User: What chemical problem does an antibody face on the inhibitor I9 domain-containing protein from Fungi incertae sedis?

Expert: The site mixes acidic, basic and hydrophobic side chains across helices, strands and loops. An antibody has to cover greasy surface without burying charges that lack a partner. Every structure and binding effect discussed here is inferred by computation, not observed.

User: The target is: MSNKVIVSFKKGTPAAVIDAAAKKIEAAGGKIGHRYNATILGFAAEIPDNHISVLATEPELDFIEADGPVSVAAQQALAKFS

The starting heavy and light variable domains are: VH: QVQLVQSGAEVKKPGSSVKVSCKASGGSSSNFLLSWVRQAPGQGLEWMGWILTVNNKPNYAQKFQGRVIITADESSNTAYMELNSLKSEDTAVYYCAKHAPLIDPRGRLRFEYALGIWGQGTMVTVSS VL: DIVLTQTPLSLPVSLGDQASISCRSSQSSSDSDGNDDLHWYLQKPGQSPKLLIYKVSNRFSGVPDRFSGSGSGTDFTLKISRVEAEDLGVYFCSQTTSRPIYTFGAGTKLELK

Predicted structure:
């Protein structure tokens, strides 16, 4: 299973850090969608359930949230980590 | 809630190695970010590195790169910190501490990185 | 690398005093809500450090409301409105960045005059 999420990074994060995080997600079997570089800095992604926690070691990460009005599996996966 | 219990005090000779354990109990998940922090007598806190326990992947502070090995054993809920080539200046209390990622009020996962739960500390004395 | 500078290094007080401890970061970093990843810990004599304040101003569970945190950018403050004997010890600030991943200030010792 995979979860549609928005992955956001802190203001001023170098593009190389964001690109490396996107590559980690692709290597884990995820898919990268739209890139954001205005109000939100980051990208949309589909991340397998068991790989959201890999982003915990990205200190430039701001937040991860569900992409869309309802994503029960993504919200449950996010809550499980905390 | 999660409790972190560390192995007992050790006395070591220069040039040897020490391996400190940190056992997590009382929580519902073994999937967390754990840091090792040391404190020499009368000194401040020094971050050594962290490990994400689910994938056994550590990151080290530059000062300790090449001398420290941080691992996790998921079957026993225990993390380990090994420091090699000990010197007298490595005499310190060594702590493990758990980071507390949070779901904010909007339901977003944030990695706050505050160290919310600390082990009791392990005194390591390096003397000849 | 980012350096956290705490002042003063020693703060002598009388019980009941208001106390103020400063932490200055060499580089600003903020999340999307404008908060920085700056945290405060108290280490009482003979004890492990304990979290007091996370993300500048949020009191951790069980922390009395006489403790407050504030600041933004590079300058952060921990304030104790009325010092009690249990508040004595060493206060550390910490910050998480891309380099170094995690760092602590040198500490401020709150002690009786």
């Amino acid at each position: 299973m995979s979860n549609k999420v928005i992955v956001s990074f802190k203001k001023g994060t170098p593009a190389a850090v964001i690109d490396a995080a996107a590559k980690k997600i692709e290597a884990a079997g995820g898919k990268i969608g739209h890139r954001y570089n205005a109000t939100i800095l980051g990208f949309a992604a589909e991340i397998p359930d068991n790989h959201i926690s890999v982003l915990a070691t990205e200190p430039e990460l701001d937040f991860i949230e569900a992409d869309g009005p309802v994503s029960v599996a993504a919200q449950q996966a996010l809550a499980k980590f905390s | 809630q999660v409790q972190l219990v560390q192995s007992g005090a050790e006395v070591k000779k220069p040039g040897s190695s020490v391996k400190v354990s940190c056992k997590a109990s009382g929580g519902s998940s073994s999937n967390f970010l754990l840091s090792w922090v040391r404190q020499a007598p009368g000194q401040g806190l020094e971050w050594m590195g962290w490990i994400l326990t689910v994938n056994n992947k550590p990151n080290y502070a530059q000062k300790f790169q090449g001398r420290v090995i941080i691992t996790a054993d998921e079957s026993s809920n225990t993390a380990y910190m090994e420091l090699n080539s000990l010197k007298s200046e490595d005499t310190a209390v060594y702590y493990c501490a758990k980071h507390a990622p949070l779901i904010d009020p909007r339901g977003r996962l944030r990695f706050e990185y505050a160290l919310g739960i600390w082990g009791q500390g392990t005194m390591v004395t390096v003397s000849s | 690398d980012i350096v956290l500078t705490q002042t003063p290094l020693s703060l002598p007080v009388s019980l009941g005093d208001q106390a103020s401890i400063s932490c200055r970061s060499s580089q600003s970093s903020s999340d999307s809500d404008g908060n920085d990843d700056l945290h405060w810990y108290l280490q009482k004599p003979g004890q492990s450090p304990k979290l007091l304040i996370y993300k500048v101003s949020n009191r951790f569970s069980g922390v009395p409301d006489r403790f407050s945190g504030s600041g933004s950018g590079t300058d952060f403050t921990l304030k104790i409105s009325r010092v009690e004997a249990e508040d004595l010890g060493v206060y550390f600030c910490s910050q998480t960045t891309s380099r170094p991943i995690y760092t602590f200030g040198a500490g401020t010792k709150l002690e009786l005059k």

Numbering sequentially along each chain, what happens with heavy N55I and light S98Y?

Expert: The variant is inferior by the score, so the start remains the working design. The changes add hydrophobic bulk to CDR-H2 and CDR-L3, but neither the start nor the variant has a reliable pose, so contacts cannot say why.

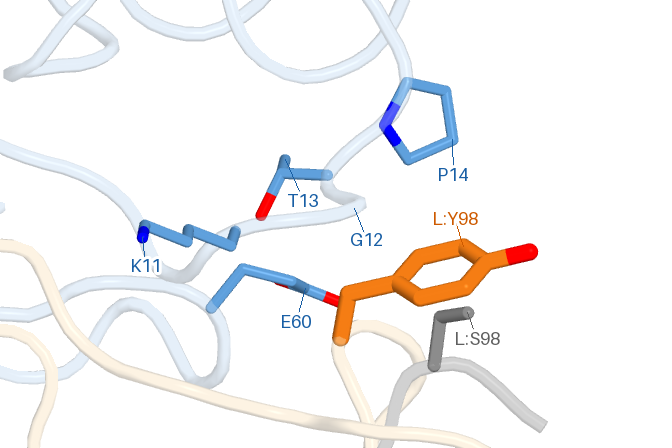
Light S98Y is overlaid with target K11, P14 and E60, with the old side chain gray, the new one orange and target residues blue. Here and below, any dashes link polar atoms that lie close in one sampled model; the text counts only contacts that most of the models share.

User: What about heavy N31R, heavy V54L and light S29G?

Expert: By the score, this is inferior too. CDR-H1 gains a positive charge, CDR-H2 a larger branch and CDR-L1 flexibility, yet the placement on the target stays uncertain.

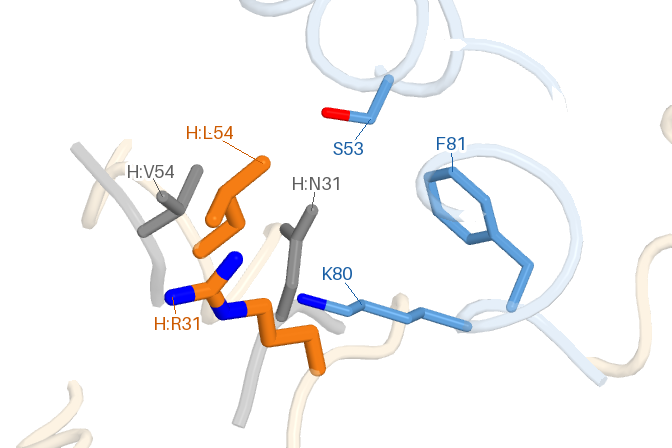
Heavy N31R and V54L appear with target S53, K80 and F81.

User: And heavy Y113F with light D37E?

Expert: The pair scores as inferior to the start. One change removes a hydroxyl from CDR-H3 and the other lengthens an acid in CDR-L1, with no dependable pose to interpret.

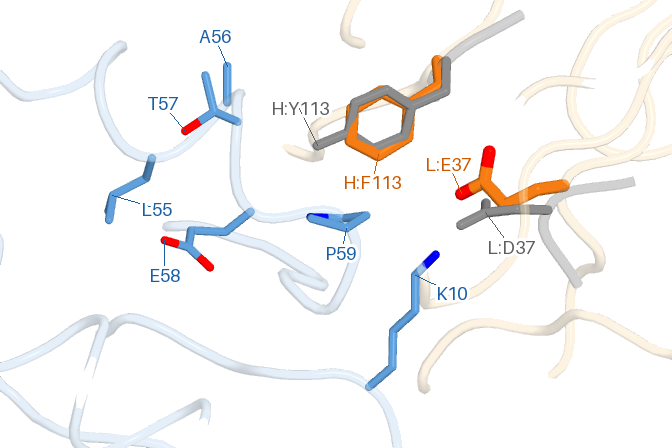
Heavy Y113F and light D37E are shown with target K10, A56 and T57.

User: How do heavy G107A, heavy L109Y and light D37N fare?

Expert: They give an inferior score. Restricting the CDR-H3 backbone, adding a ring there and neutralizing the CDR-L1 acid still leave the docking unresolved.

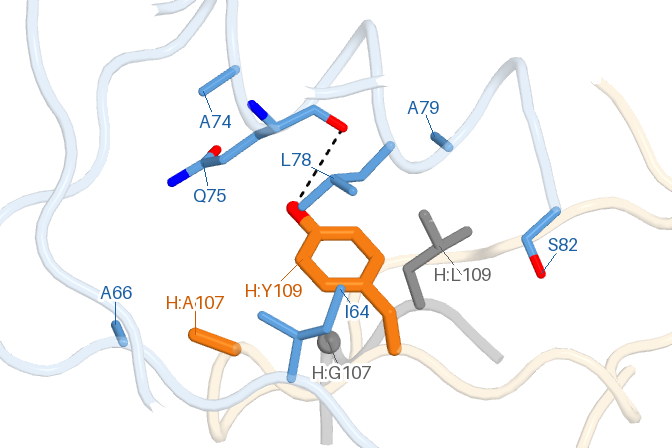
Heavy L109Y and G107A are drawn with target I64, Q75 and L78.

User: What does heavy R108V do?

Expert: It is inferior by the score. A long, positive CDR-H3 side chain becomes short and nonpolar, but without a trustworthy pose no lost contact can be named.

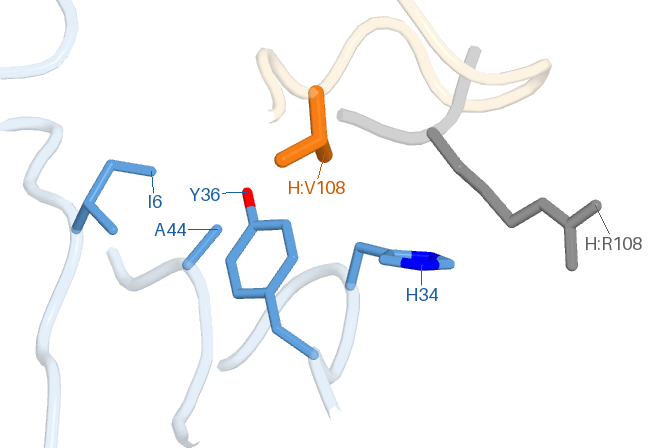
An overlay shows heavy R108V with target I6, H34 and Y36.

User: What about heavy L102V with light S30Q?

Expert: The score rates this inferior, and the start still stands. Trimming a CDR-H3 hydrophobe while extending a polar CDR-L1 residue yields no clear binding mode.

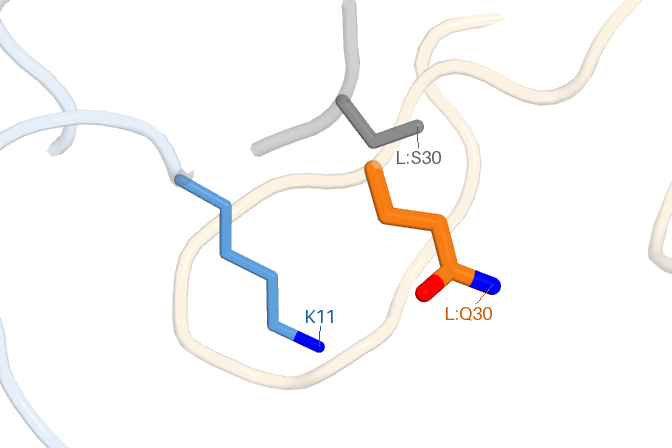
Light S30Q appears with target K11.

User: And light D37Y?

Expert: It is far superior by the score and becomes the working design. A credible pose now emerges, with light Y37 just grazing target K10. So faint a contact hardly explains the gain. Since glutamate and asparagine here brought no such pose, albeit alongside other changes, the aromatic ring may matter, perhaps by supporting the neighboring loops.

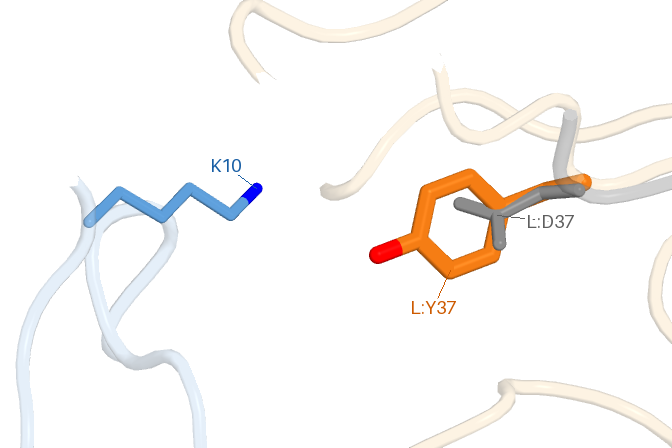
An overlay shows light D37Y with target K10.

User: How does heavy R108I fare?

Expert: Its score is far inferior, so the arginine stays. Heavy R108 lies against target F63 and E65 and forms a salt bridge with E65, whereas isoleucine leaves no reliable pose. Arginine offers both a hydrocarbon stem for packing and a charged tip. Isoleucine, like valine earlier, probably lacks the necessary reach and charge.

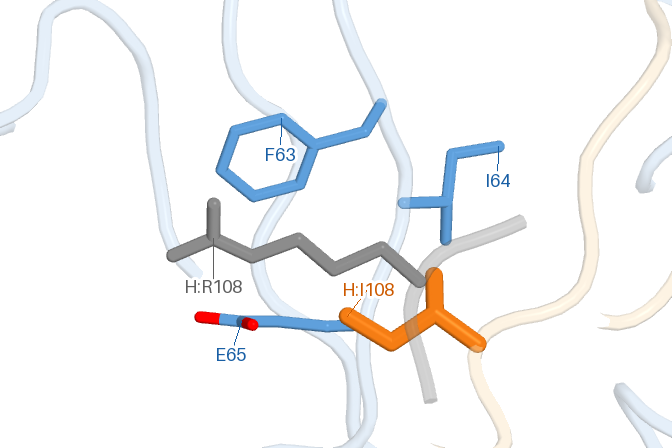
An overlay shows heavy R108I with target F63, I64 and E65.

User: What happens with light R99P?

Expert: The score is essentially unchanged, and the change is not kept. Light R99 in CDR-L3 has no lasting target contact. The proline rests on target T57, as heavy L33 now does, but this extra packing brings no predicted advantage.

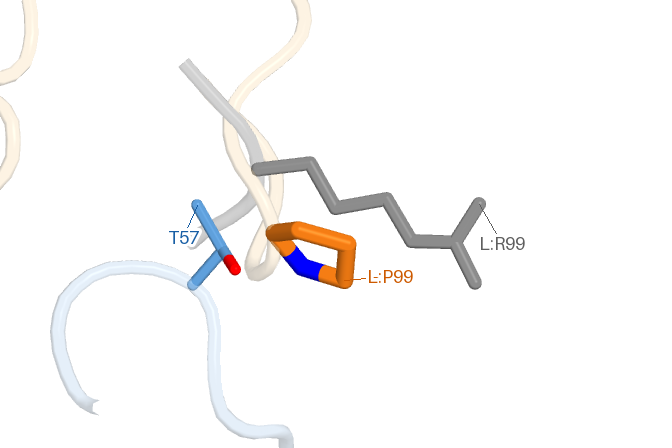
Light R99P is drawn with target T57.

User: What about heavy F32Y, heavy Y113N and light D33N?

Expert: This variant is superior by the score, and all three carry forward. Light D33 lies on target K10 but is close to the like charge of target D62. Asparagine keeps the packing and hydrogen bonds to D62 and the target K11 backbone, plausibly turning repulsion into attraction.

Heavy position 32 skims target S53 with either ring. Heavy Y113N gives up a hydrogen bond to the target A56 backbone, while heavy L33 gains packing on target T57. The light change has the clearest rationale, but it is not isolated.

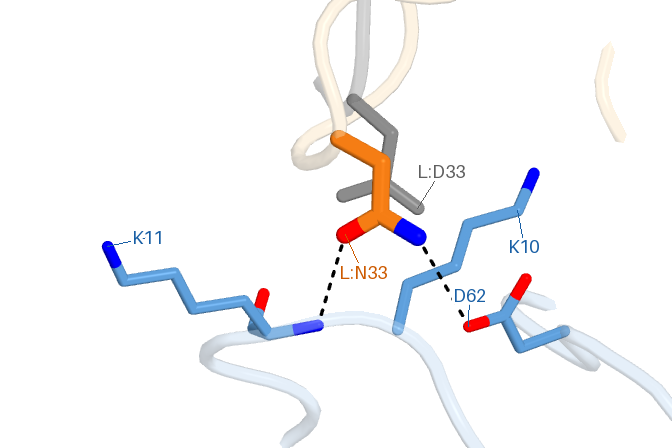
Light D33N appears with target K10, K11 and D62.

User: And heavy L33V, L52R and V54L?

Expert: The result is far inferior by the score and is discarded. In the working design, heavy L33 contacts target A56 and T57, heavy L52 meets target S53, and heavy V54 meets target H51. The variant has no dependable pose. Resizing these close-fitting side chains and inserting a charge probably spoils the fit, though the culprit is unknown.

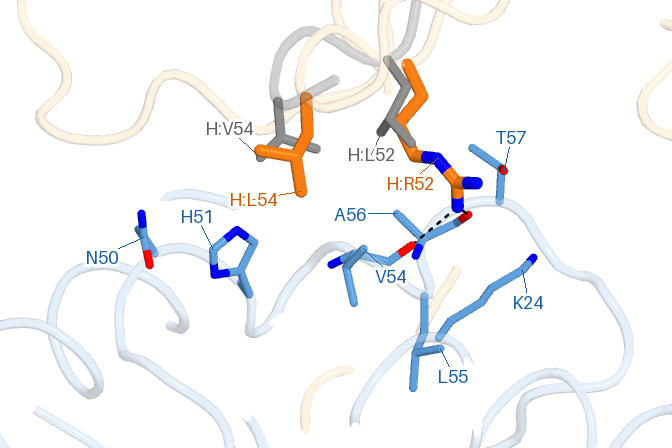
Heavy L52R and V54L are shown with target H51, V54 and T57.

User: What does light S98N do?

Expert: By the score it is about level, so serine stays. Light S98 only brushes target E60, and asparagine makes no persistent contact, suggesting that little depends on that touch.

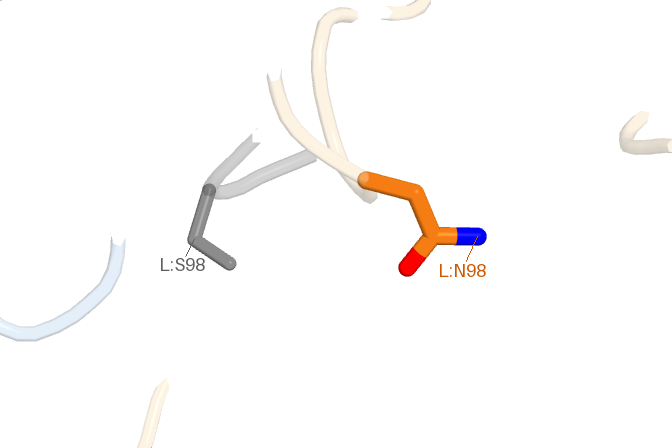
An overlay shows light S98N, with no target residue near enough to draw.

User: How do heavy S30L, R106Y and G107E fare?

Expert: They score as far inferior and are dropped. Heavy positions 30 and 106 lose faint contacts with target F81 and Q75 respectively, and heavy V54 leaves target H51. Yet heavy E107 turns glycine's light touch on Q75 into a hydrogen bond, heavy P101 packs against F81, and heavy R108 gains a salt bridge to target E65. These contacts do not explain the decline, though losing glycine might strain CDR-H3.

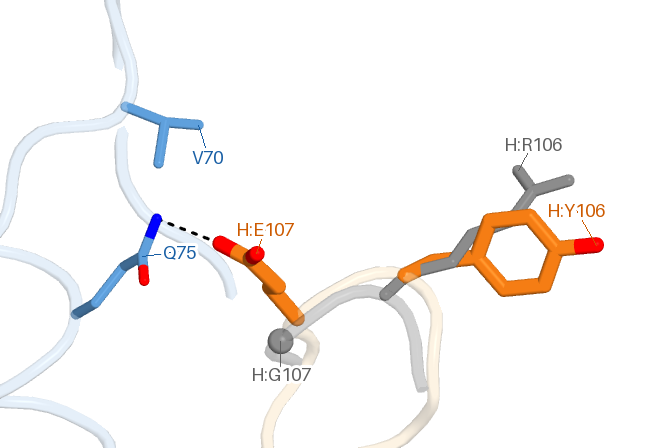
Heavy G107E and R106Y appear with target V70 and Q75.

User: What about heavy P101A?

Expert: The score favors it as superior, and it joins the working design. Proline and alanine both sit at the edge of contact with target F81 and S82. Elsewhere, heavy L52 and V54 gain packing on target V54, and heavy L109 shifts from target L78 and F81 to S82. Removing the proline ring may let CDR-H3 relax and CDR-H2 seat more closely.

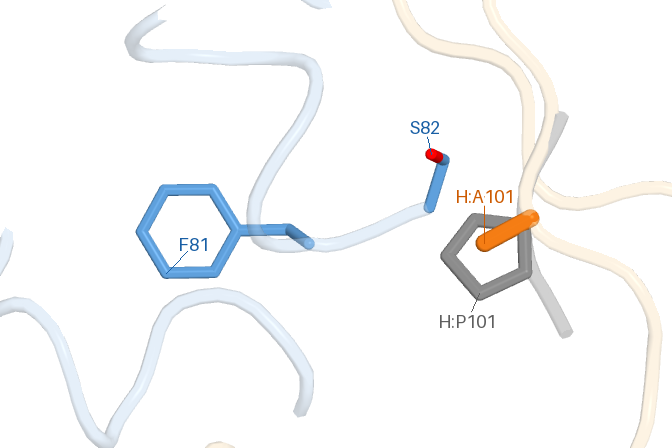
Heavy P101A is drawn with target F81 and S82.

User: And heavy Y32L with heavy L52F?

Expert: That combination is inferior by the score and is not retained. Heavy L32 loses tyrosine's slight contact with target S53, while heavy F52 keeps S53 but loses target V54. Heavy S28 and N31 lose hydrogen bonds to the backbone of target K80 and N50 respectively, and heavy L33 leaves target T57. Heavy N31, A101 and L109 gain packing on target F81, but the reshaped loops seem to fit less well overall.

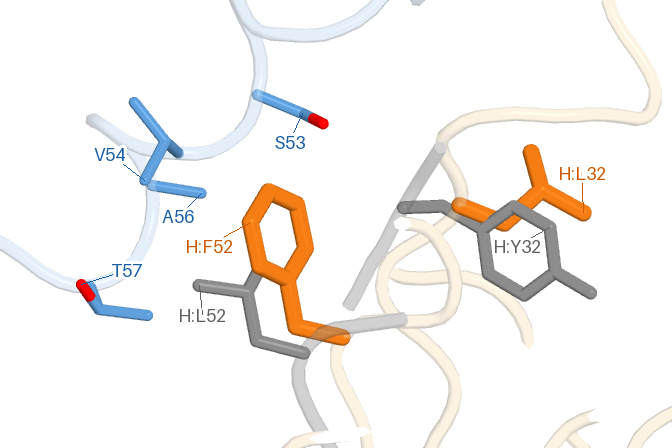
Heavy L52F and Y32L appear with target S53, V54, A56 and T57.

User: What happens with heavy R106N and R108M?

Expert: A far inferior score leaves the working design as it is. Heavy R106 only grazes target Q75, while heavy R108 lies across target F63 and E65. With both replaced, the pose becomes unreliable. Methionine is long but uncharged, which fits a need for positive charge at 108, although the other change may contribute.

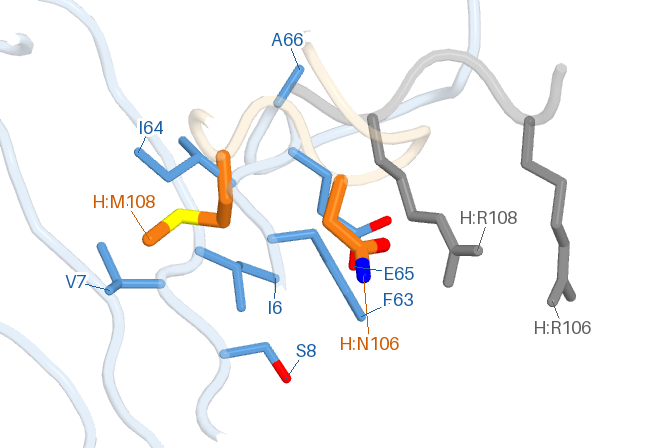
An overlay shows heavy R108M and R106N with target F63, I64 and E65.

User: How about heavy K57E and L102T?

Expert: This pair is superior by the score, and both are adopted. Heavy position 57 in CDR-H2 has no stable target contact either way, and heavy 102 stays in marginal contact with target S82.

Around them, heavy L52 gains target T57, heavy A101 gains target F81, and heavy L109 moves from S82 back to target L78. Heavy R110 loses a hydrogen bond to the target D62 backbone, and heavy F111 leaves target I64. The benefit looks indirect and cannot be assigned to either change.

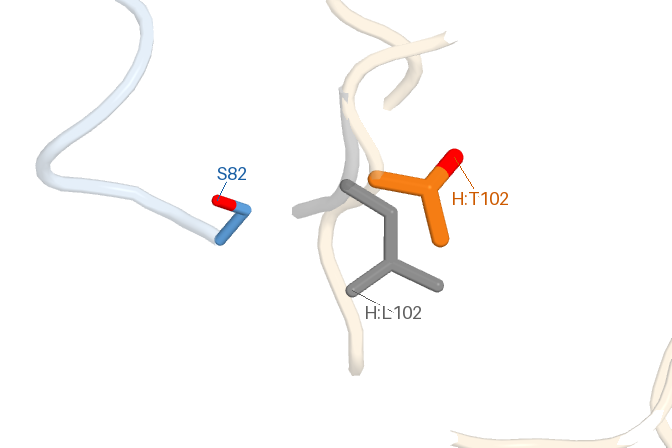
Heavy L102T is shown with target S82.

User: And heavy R110L with light N33D?

Expert: By the score this is far inferior, so neither is kept. Heavy L110 preserves packing on target F63 but loses arginine's salt bridge to target D62. Light D33 still lies on target K10 but loses the hydrogen bonds to D62 and the target K11 backbone. Stripping D62 of both partners while returning an acid nearby is a likely cause.

Heavy R108 also loses its bridge to target E65, heavy L52 leaves target T57, and heavy F111 trades target F81 for I64. A new hydrogen bond from light S32 to target E60 does not compensate.

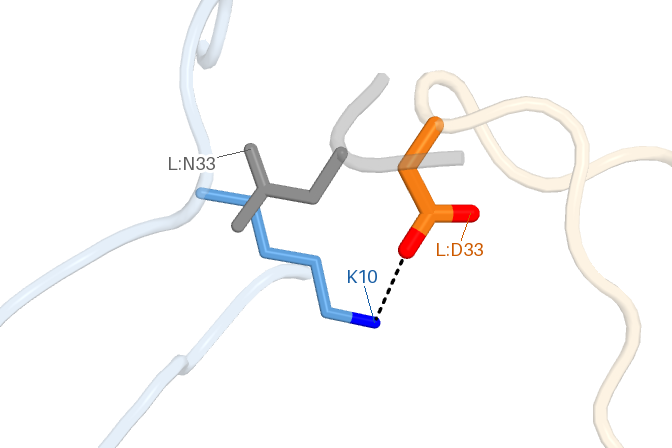
An overlay shows light N33D with target K10.

User: Which design comes out best overall?

Expert: The one with heavy F32Y, K57E, P101A, L102T and Y113N, plus light D33N and D37Y. It is far superior to the start by the score, and its interface is predicted with confidence.

Its sequence is: VH: QVQLVQSGAEVKKPGSSVKVSCKASGGSSSNYLLSWVRQAPGQGLEWMGWILTVNNEPNYAQKFQGRVIITADESSNTAYMELNSLKSEDTAVYYCAKHAATIDPRGRLRFENALGIWGQGTMVTVSS VL: DIVLTQTPLSLPVSLGDQASISCRSSQSSSDSNGNDYLHWYLQKPGQSPKLLIYKVSNRFSGVPDRFSGSGSGTDFTLKISRVEAEDLGVYFCSQTTSRPIYTFGAGTKLELK

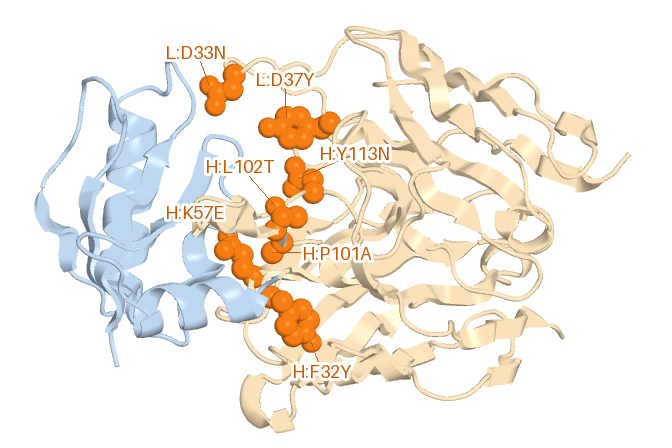
The final complex shows the target in pale blue, the antibody in pale orange and side chains that differ from the start as orange spheres.

User: So what does this target want from a binder?

Expert: The predictions favor a CDR-H3 that combines positive charge with hydrophobic packing. Arginines at heavy 108 and 110 pair with target E65 and D62 respectively and flank target F63. Heavy L109 makes a backbone hydrogen bond with target I64, and together with heavy I103 and F111 covers the target helix bearing L78 and F81. A small alanine suits heavy 101, beside F81.

Along the target helix from S53 to T57, the models favor aliphatic side chains at heavy 33, 52 and 54, backed by heavy W50 and hydrogen bonds from heavy N31. In CDR-L1, they favor tyrosine at light 37, which ends up hydrogen bonded to target K10, and an acid at light 31 to pair with that lysine. Light 33 suits a neutral amide that bonds to target D62 and the K11 backbone.

The predictions argue against uncharged replacements for those two arginines, an acid beside target D62, and a charge or aromatic ring at heavy 52, though only the heavy 108 replacements are seen in isolation.